Designing a minibinder for an ArsR-type helix-turn-helix protein

The surface we are covering is mostly helical, with hydrophobic side chains lying among charged and polar ones. It belongs to an HTH arsR-type domain-containing protein from Methanococcoides alaskense, and our sequence may be just one domain of it. Every structure and every change in binding here is computed, not measured.

Target: MSFLRKSGCRHILLQLLNNPGLNNKELSQAVGLSPSTISWNLNKLVEAGIIEREKTGRISKFTINDPSAIAELLICYKESFLDTLVDGFIEMWEFKNPK

Starting binder: SRKERLERAMKKRVLAFRLMAAKSADKEDVDAFRDAFENDDLEAMKKAAEAILKDVSGNAELYYELFELFLTIKVAFKLRLAQ

Folding the sequences together gives this model.
């Protein structure tokens, strides 16, 4: 699951989960990366079979092949780190506001 | 169950988003985000998150962490509604 370690890939997939069918220009603007960087990440995701390119005229639009599976992977990514952060804050809150 | 795991993961990301945002964002914007989530109001959540991201835009690392957290929260919220 090498795409999970690349922030550019994660952001592209999150954008496509929220708005299916975005093109390269729209993704570049939404993610805040150059068009060439976006194109490189899109090609990697297409090569991995995670997304499909659909050409309509001169513009390619992208969709995720298995949106539910990709969404679950992204939602659970680094969950143990988030657990530690949240648990630490809950402990500090309980210390400051004892019952 | 898978639904319970996804719900827990979403709630943890919401709390992480609020805690990280509180470092630099206006309290009013963070409170609006909390209230919107508690009321299941996705449009209000999006508006509050946008305000938070503007508040922290001078800190690139914090901005991108909050941005990814919020995009992930939106996906989880929509997936919950689809289930």
């Amino acid at each position: 699951m090498s795409f999970l370690r690349k922030s550019g890939c994660r952001h592209i997939l999150l954008q496509l989960l929220n708005n299916p069918g975005l093109n390269n220009k729209e993704l570049s603007q939404a993610v805040g990366l150059s068009p060439s960087t976006i194109s490189w990440n899109l090609n990697k995701l297409v090569e991995a079979g995670i997304i499909e390119r659909e050409k309509t005229g001169r513009i390619s639009k992208f969709t995720i092949n298995d949106p539910s599976a990709i969404a679950e992977l992204l939602i659970c990514y680094k969950e143990s780190f988030l657990d530690t952060l949240v648990d630490g804050f809950i402990e500090m809150w309980e210390f400051k506001n004892p019952k | 169950s898978r639904k319970e795991r996804l719900e827990r993961a979403m709630k943890k990301r919401v709390l992480a988003f609020r805690l990280m945002a509180a470092k630099s964002a206006d309290k009013e914007d963070v409170d609006a985000f909390r209230d919107a989530f508690e009321n299941d109001d996705l449009e209000a959540m999006k508006k509050a998150a946008e305000a938070i991201l503007k508040d922290v835009s001078g800190n690139a690392e914090l901005y991108y962490e909050l941005f990814e957290l919020f995009l992930t929260i939106k996906v989880a919220f929509k997936l919950r509604l689809a289930q």

The binder has 83 residues and meets the target through its first and fourth helices. Each mutant is built on the current lead, the best design so far, and compared with it.

We begin in binder helix 4 with p.Lys74Gln, where the lysine rests against target Asn18. Predicted binding is much stronger, and this mutant becomes the current lead. The glutamine keeps that contact and adds a hydrogen bond, while binder Arg5 and Ala9 reach target Cys76 and Ile75. Two amides can pair well, but that small local change hardly explains so large a gain.

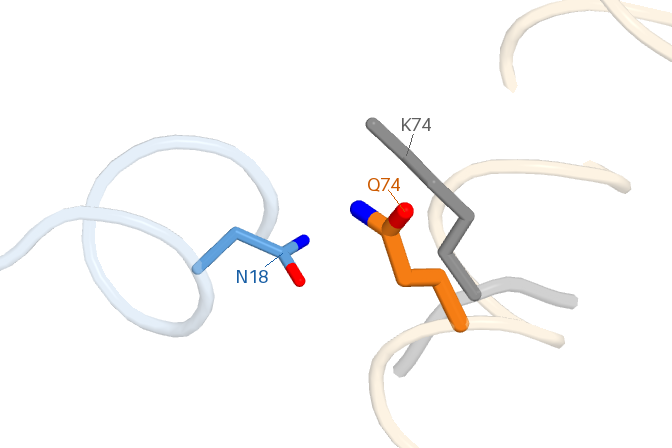
Binder p.Lys74Gln beside target Asn18, with the old side chain in gray, the new one in orange and the target in blue. Only one of the repeated predictions is pictured each time, with dashes for its possible hydrogen bonds; the description keeps to bonds found in a majority of the models.

Next come p.Phe67Glu, p.Leu69Ile and p.Leu79Met, all in helix 4. The old residues only graze the target: Phe67 around His11 and Val31, Leu69 at Leu82, and Leu79 around Ala71. The combination is predicted to be damaging, and we drop it. Met79 settles against target Ala71, but Ile69 has no lasting contact, and binder Glu68 loses its hydrogen bond to target His11. We cannot yet single out a cause.

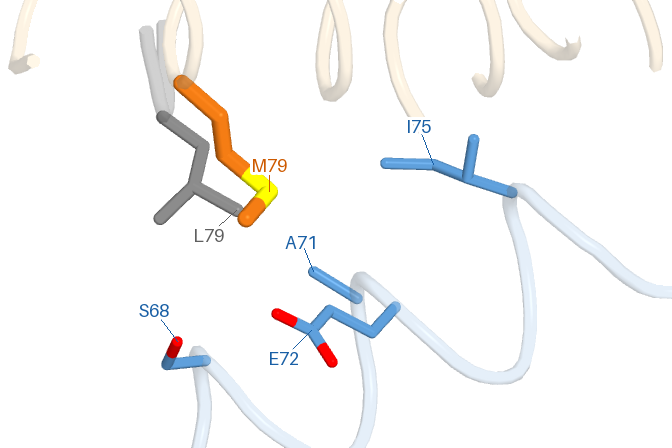
Binder p.Leu79Met with target Ser68, Ala71, Glu72 and Ile75.

Now consider p.Arg13Leu, p.Met20Leu and p.Phe37Glu. In helix 1, Arg13 hydrogen-bonds to the target backbone at Leu74, Ile75 and Tyr77 and lies against Ile75 and Leu82, while Met20 touches target Leu85. Phe37, in helix 2, has no steady contact. This mutant is predicted to be advantageous, so all three mutations join the current lead. Leu13 now meets target Lys78, and Leu20 meets target Phe89. The target's Lys78 also gains a salt bridge from binder Glu68 and packing from binder Leu69. Removing a nearby positive charge may help that lysine settle in, though the mutations share the credit.

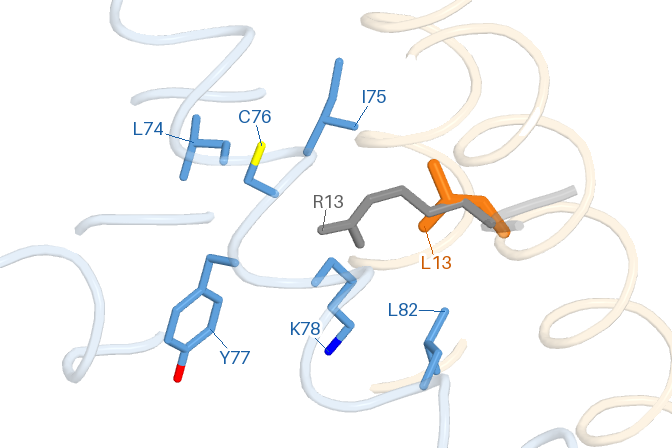
Binder p.Arg13Leu with target residues including Leu74, Ile75, Tyr77, Lys78 and Leu82.

We then combine p.Met10Leu, p.Phe67Glu and p.Leu69Ile. Met10, in helix 1, makes no regular contact; Phe67 now leans on target Val31, and Leu69 on target Lys78. The set is predicted to be tolerated, with no real gain, so the lead stays. Glu67 turns to target His11, and Ile69 only brushes Lys78. This casts suspicion on p.Leu79Met in the earlier trio, although the background has changed since.

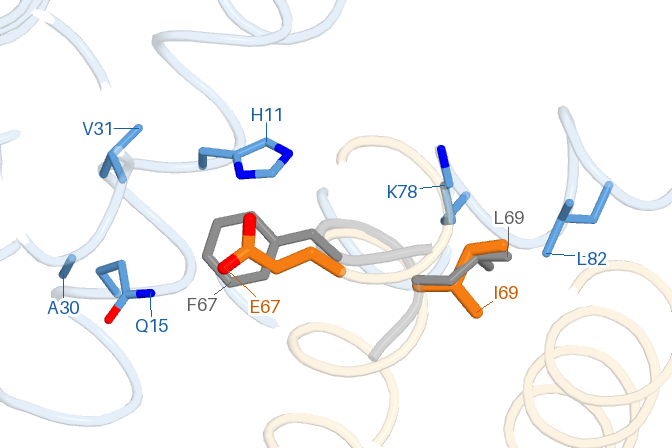
Binder p.Phe67Glu and p.Leu69Ile near target His11, Val31, Lys78 and Leu82.

Take p.Ala16Lys, p.Thr72Tyr and p.Gln74Thr together. Ala16 in helix 1 sits against target Leu82; in helix 4, Thr72 sits against target Ile75 and Gln74 skims target Asn18. Predicted binding is weaker. Lys16 reaches target Leu82 and Leu85, Tyr72 spreads over target Leu14, Leu74 and Lys78, and Thr74 hydrogen-bonds to Asn18. Yet binder Glu68 loses its salt bridge to target Arg10, and binder Leu13 leaves Lys78. The larger side chains may be crowding out useful contacts.

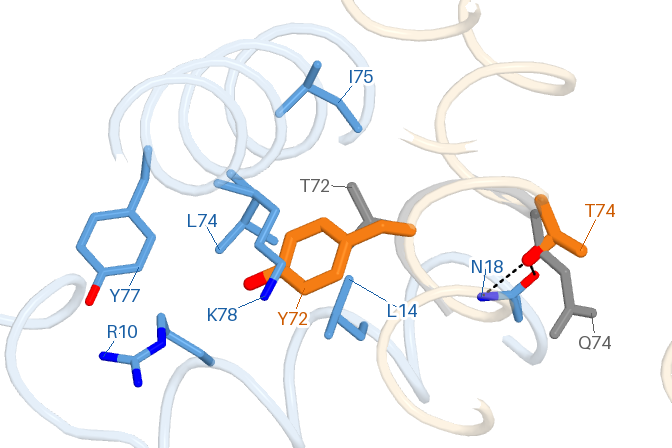
Binder p.Thr72Tyr and p.Gln74Thr with target residues including Leu14, Asn18, Leu74, Ile75 and Lys78.

With p.Gln74Glu, we put a charge on the side chain that skims target Asn18. Predicted binding is essentially unchanged, and we keep the glutamine. The glutamate lies against Asn18, and the binder's own Lys78 hydrogen-bonds to that asparagine. A negative charge seems acceptable here.

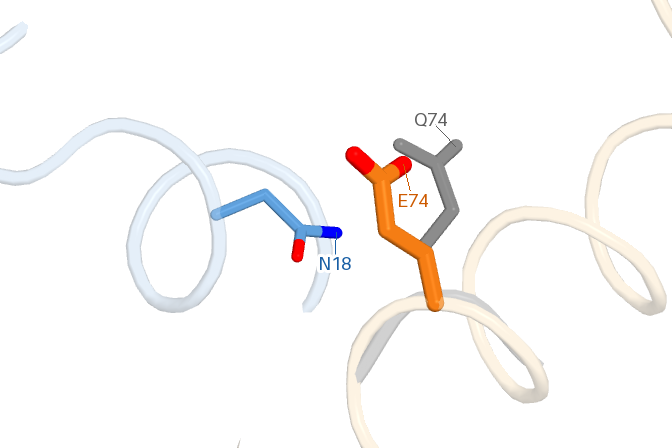
Binder p.Gln74Glu beside target Asn18.

Here is p.Phe67Glu on its own, replacing the ring that leans on target Val31. It is predicted to be tolerated, and the lead stands. The glutamate makes only glancing contact with target His11 and Ala30, while binder Gln74 and Lys78 hydrogen-bond to target Asn18. The ring's contact is apparently dispensable.

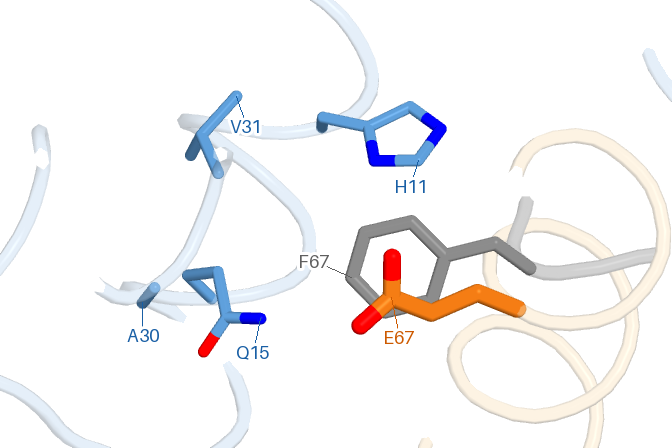
Binder p.Phe67Glu with target His11, Gln15, Ala30 and Val31.

The mutation p.Gln74Lys restores the original residue in place of the glutamine that brushes target Asn18. Predicted binding hardly moves, and the lead keeps Gln74. The lysine again rests on Asn18. So the large early gain does not show up as a loss on reversal. In this background, glutamine, glutamate and lysine serve about equally, perhaps because the rest of the interface now holds the binder in place.

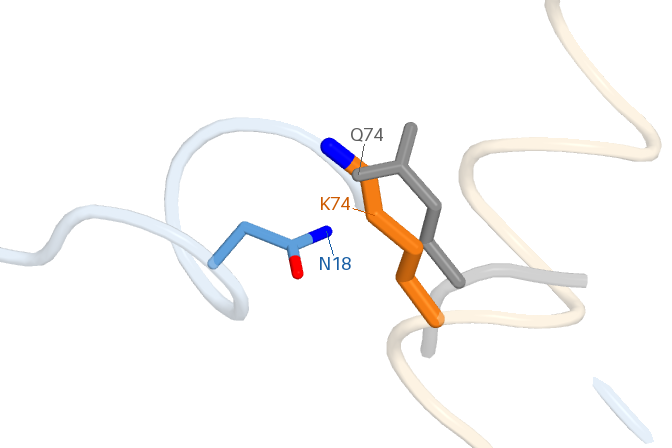
Binder p.Gln74Lys beside target Asn18.

Over in helix 2, p.Asp31Asn changes a residue with no steady target contact. It is predicted to be neutral and is not kept. The asparagine makes no contact either, which probably explains why losing the charge matters so little.

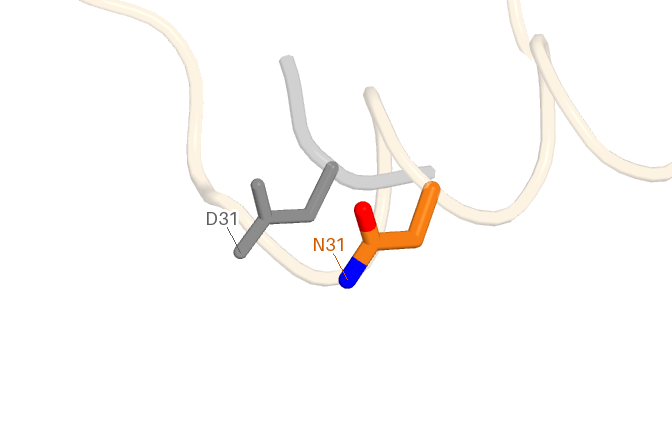
Binder p.Asp31Asn, with no target residue near enough to draw.

Now we try p.Ala22Met, p.Glu68Pro and p.Leu71Glu. Ala22, in helix 1, has no regular target partner. In helix 4, Glu68 forms salt bridges with target Arg10 and Lys78 and a hydrogen bond with His11, while Leu71 covers target Leu14 and Gln15. Predicted binding is far weaker. Met22 finds no partner, Pro68 merely grazes Leu14, and Glu71 hydrogen-bonds to Gln15 and, through backbone, to Asn18. Lost charge pairing, lost hydrophobic cover and a proline in a helix could all contribute.

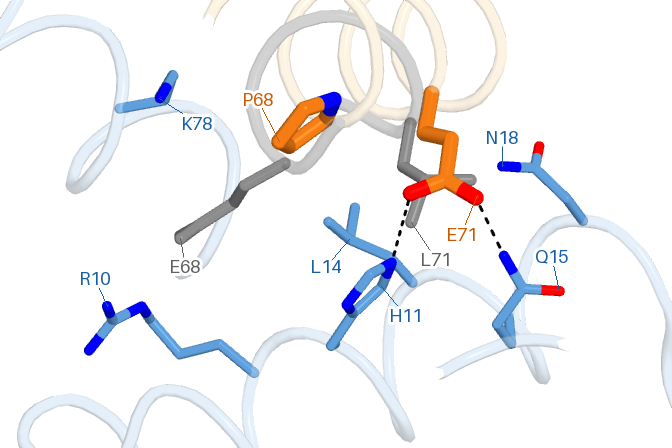
Binder p.Glu68Pro and p.Leu71Glu with target Arg10, His11, Leu14, Gln15, Asn18 and Lys78.

With p.Glu68Asp, we shorten the acid that links target Arg10, His11 and Lys78 by one carbon. The change is predicted to be damaging. Aspartate keeps all those partners, but binder Leu71 loses target Gln15, and binder Thr72 picks up a hydrogen bond to Arg10. The helix may have to adjust for the shorter reach, so length seems to matter along with charge.

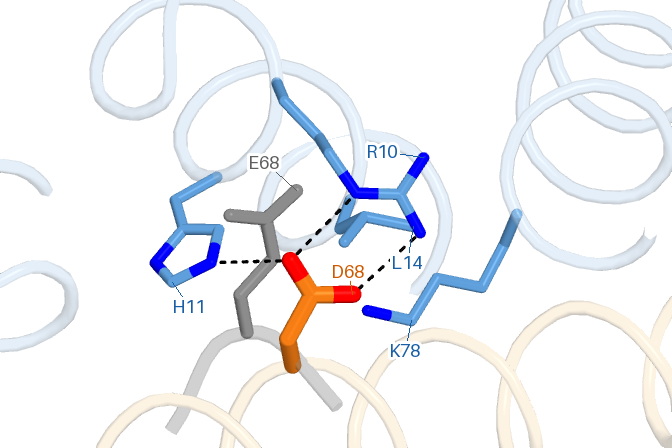
Binder p.Glu68Asp with target Arg10, His11, Leu14 and Lys78.

Farther along helix 4, p.Leu79Phe replaces a leucine in light contact with target Ser68, Ala71, Glu72 and Ile75. Predicted binding comes out weaker. The ring lies against target Leu17, Pro67, Ser68 and Ala71, so extra contact has not helped. The contacts give no clear cause, though leucine's shape may simply fit better, which would also agree with the methionine mutant.

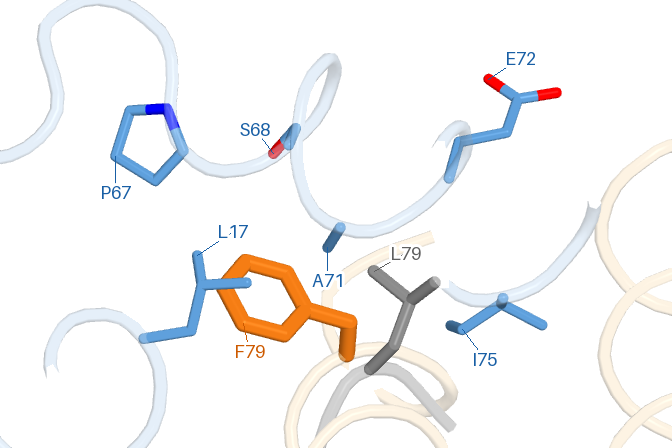
Binder p.Leu79Phe with target residues including Leu17, Pro67, Ser68 and Ala71.

Then comes p.Leu69Tyr, at the leucine that lies along target Lys78. For this mutant, predicted binding is weaker. Tyrosine touches the same lysine, so the contacts do not explain the loss. Since isoleucine was tolerated within a combination, the site may prefer a compact aliphatic group to a ring.

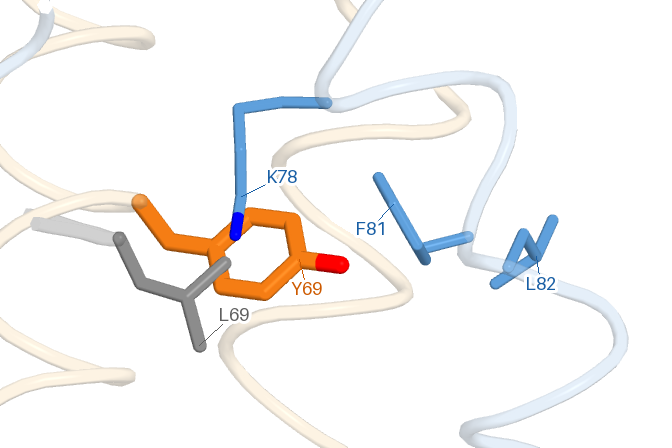
Binder p.Leu69Tyr with target Lys78, Phe81 and Leu82.

Our next mutant carries p.Arg34Phe, p.Leu69Pro and p.Leu71Phe. Arg34 in helix 2 has no steady contact, Leu69 meets target Lys78, and Leu71 meets target Leu14 and Gln15. Together they are predicted to be severely damaging. No reliable binding arrangement emerges, so we cannot read new contacts. Proline may disrupt helix 4, but neither phenylalanine can be excluded as a cause.

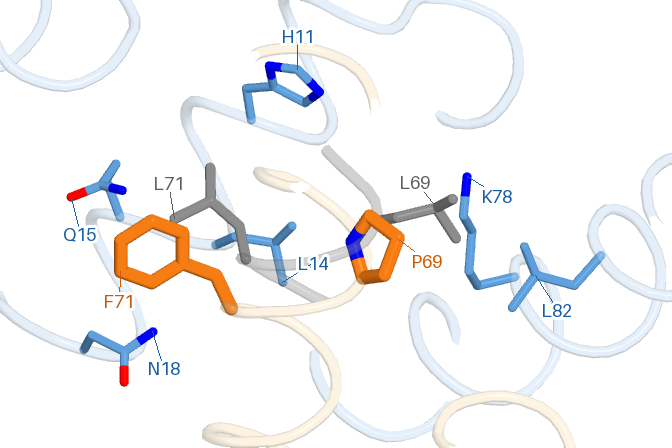
Binder p.Leu71Phe and p.Leu69Pro with target residues including Leu14, Gln15 and Lys78.

At the start of helix 1, p.Arg2Gln replaces an arginine that forms a salt bridge with target Glu72. The mutation is predicted to be tolerated, without improving the lead. Glutamine hydrogen-bonds to the same glutamate, which suggests that a neutral polar partner is enough.

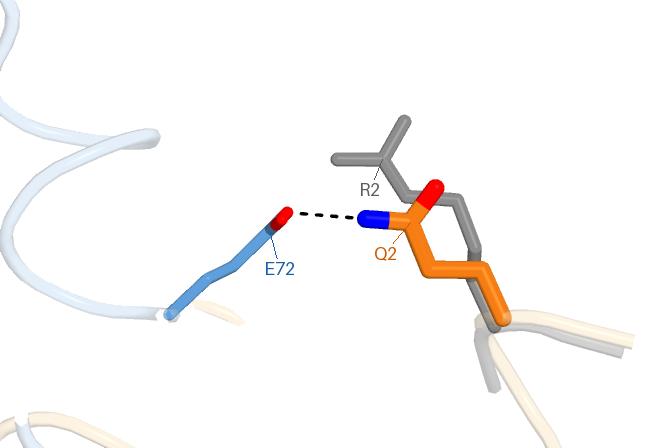
Binder p.Arg2Gln beside target Glu72.

With p.Leu13Glu, we put an acid where leucine rests against target Lys78. Predicted binding is much weaker. Glu13 does form a salt bridge with that lysine, but the binder shifts on the target. Binder Glu68 loses its own bridge to Lys78 and its hydrogen bond to target His11, and binder Lys12 loses its bridge to target Glu79. The new acid appears to compete for the lysine, whereas leucine supports it without drawing its charge away.

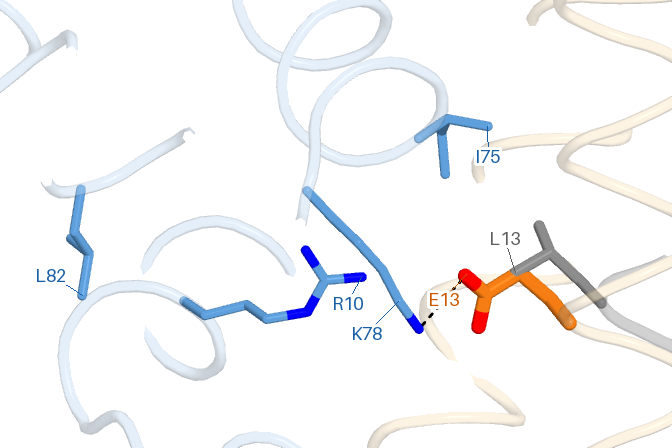
Binder p.Leu13Glu with target Arg10, Ile75, Lys78 and Leu82.

Back in helix 4, p.Glu68Ser puts a small hydroxyl in place of the acid that engages target Arg10, His11 and Lys78. Here the predicted damage is large. Serine keeps only a hydrogen bond to Lys78, and new hydrogen bonds from binder Leu71 and Gln74 to target Asn18 do not compensate. Serine probably lacks both the reach and the charge this site needs.

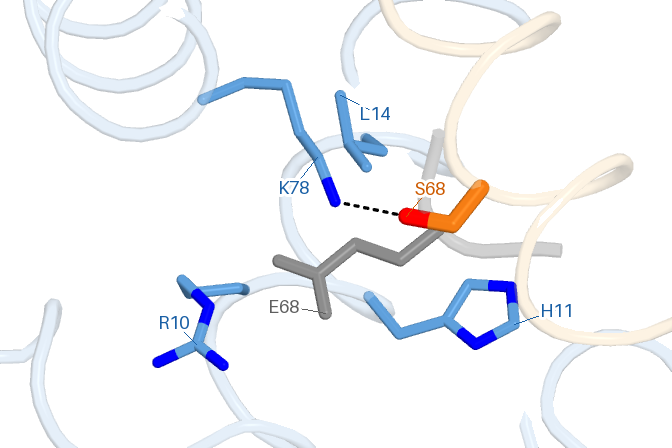
Binder p.Glu68Ser with target Arg10, His11, Leu14 and Lys78.

The mutation p.Glu68Arg reverses the charge facing those same target residues, Arg10, His11 and Lys78. Predicted binding is far weaker, and the complex has no dependable modelled arrangement. Repulsion from the target's arginine and lysine is the likely reason, possibly worsened by the extra bulk.

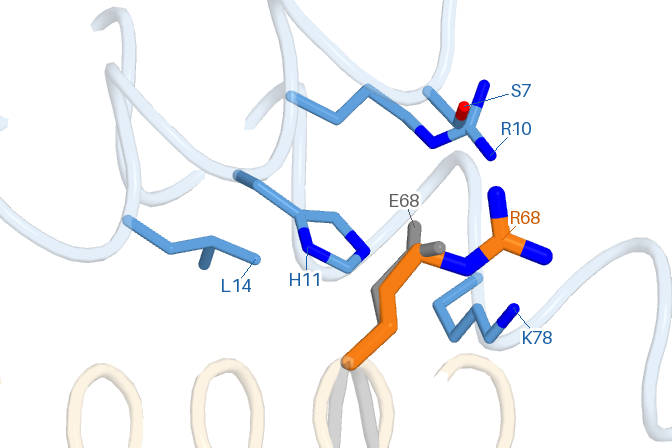
Binder p.Glu68Arg, laid onto the lead's pose, with target Ser7, Arg10, His11, Leu14 and Lys78.

The best design overall therefore carries p.Lys74Gln, p.Arg13Leu, p.Met20Leu and p.Phe37Glu. Its predicted binding is much stronger than that of the start, and its modelled interface is confident.

Final binder: SRKERLERAMKKLVLAFRLLAAKSADKEDVDAFRDAEENDDLEAMKKAAEAILKDVSGNAELYYELFELFLTIQVAFKLRLAQ

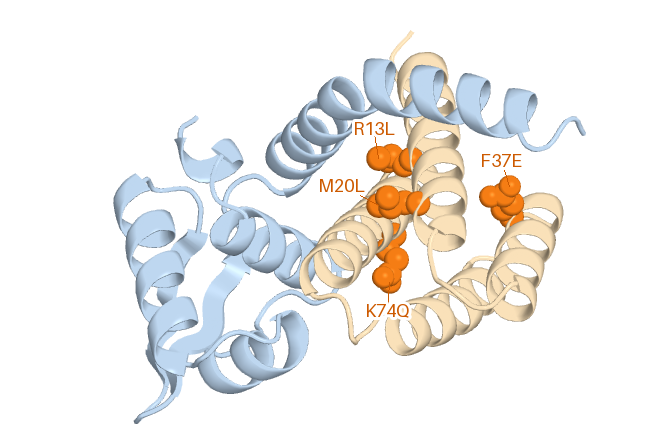
The final complex, with the target in pale blue, the binder in pale orange and side chains that differ from the start as orange spheres.

So what does this target want? Above all, the predictions favor glutamate at binder position 68, reaching target Arg10, His11 and Lys78. Aspartate costs something there, and serine or arginine costs much more. They also favor leucines at binder positions 13 and 69, against the target's Lys78, and leucine over phenylalanine at 79.

Around that core, the model shows mostly hydrophobic packing. Binder Leu71 and Val75 cover target Leu14 and its neighbors, the small Thr72 and Ala76 meet target Ile75, and binder Leu15, Ala16, Leu19 and Leu20 line the patch formed by target Leu82, Val86 and Phe89. None of these is tested alone, so their individual importance is less certain. Binder positions 2, 31, 67 and 74 accept the single substitutions tried in the final background.

The predictions argue against a competing acid at binder position 13 and against rings at 69 or 79, and, less directly, against proline in helix 4 or bulk at 16 and 72. On this surface, a new contact seems worth little if it disturbs the glutamate's hold on the target's basic residues.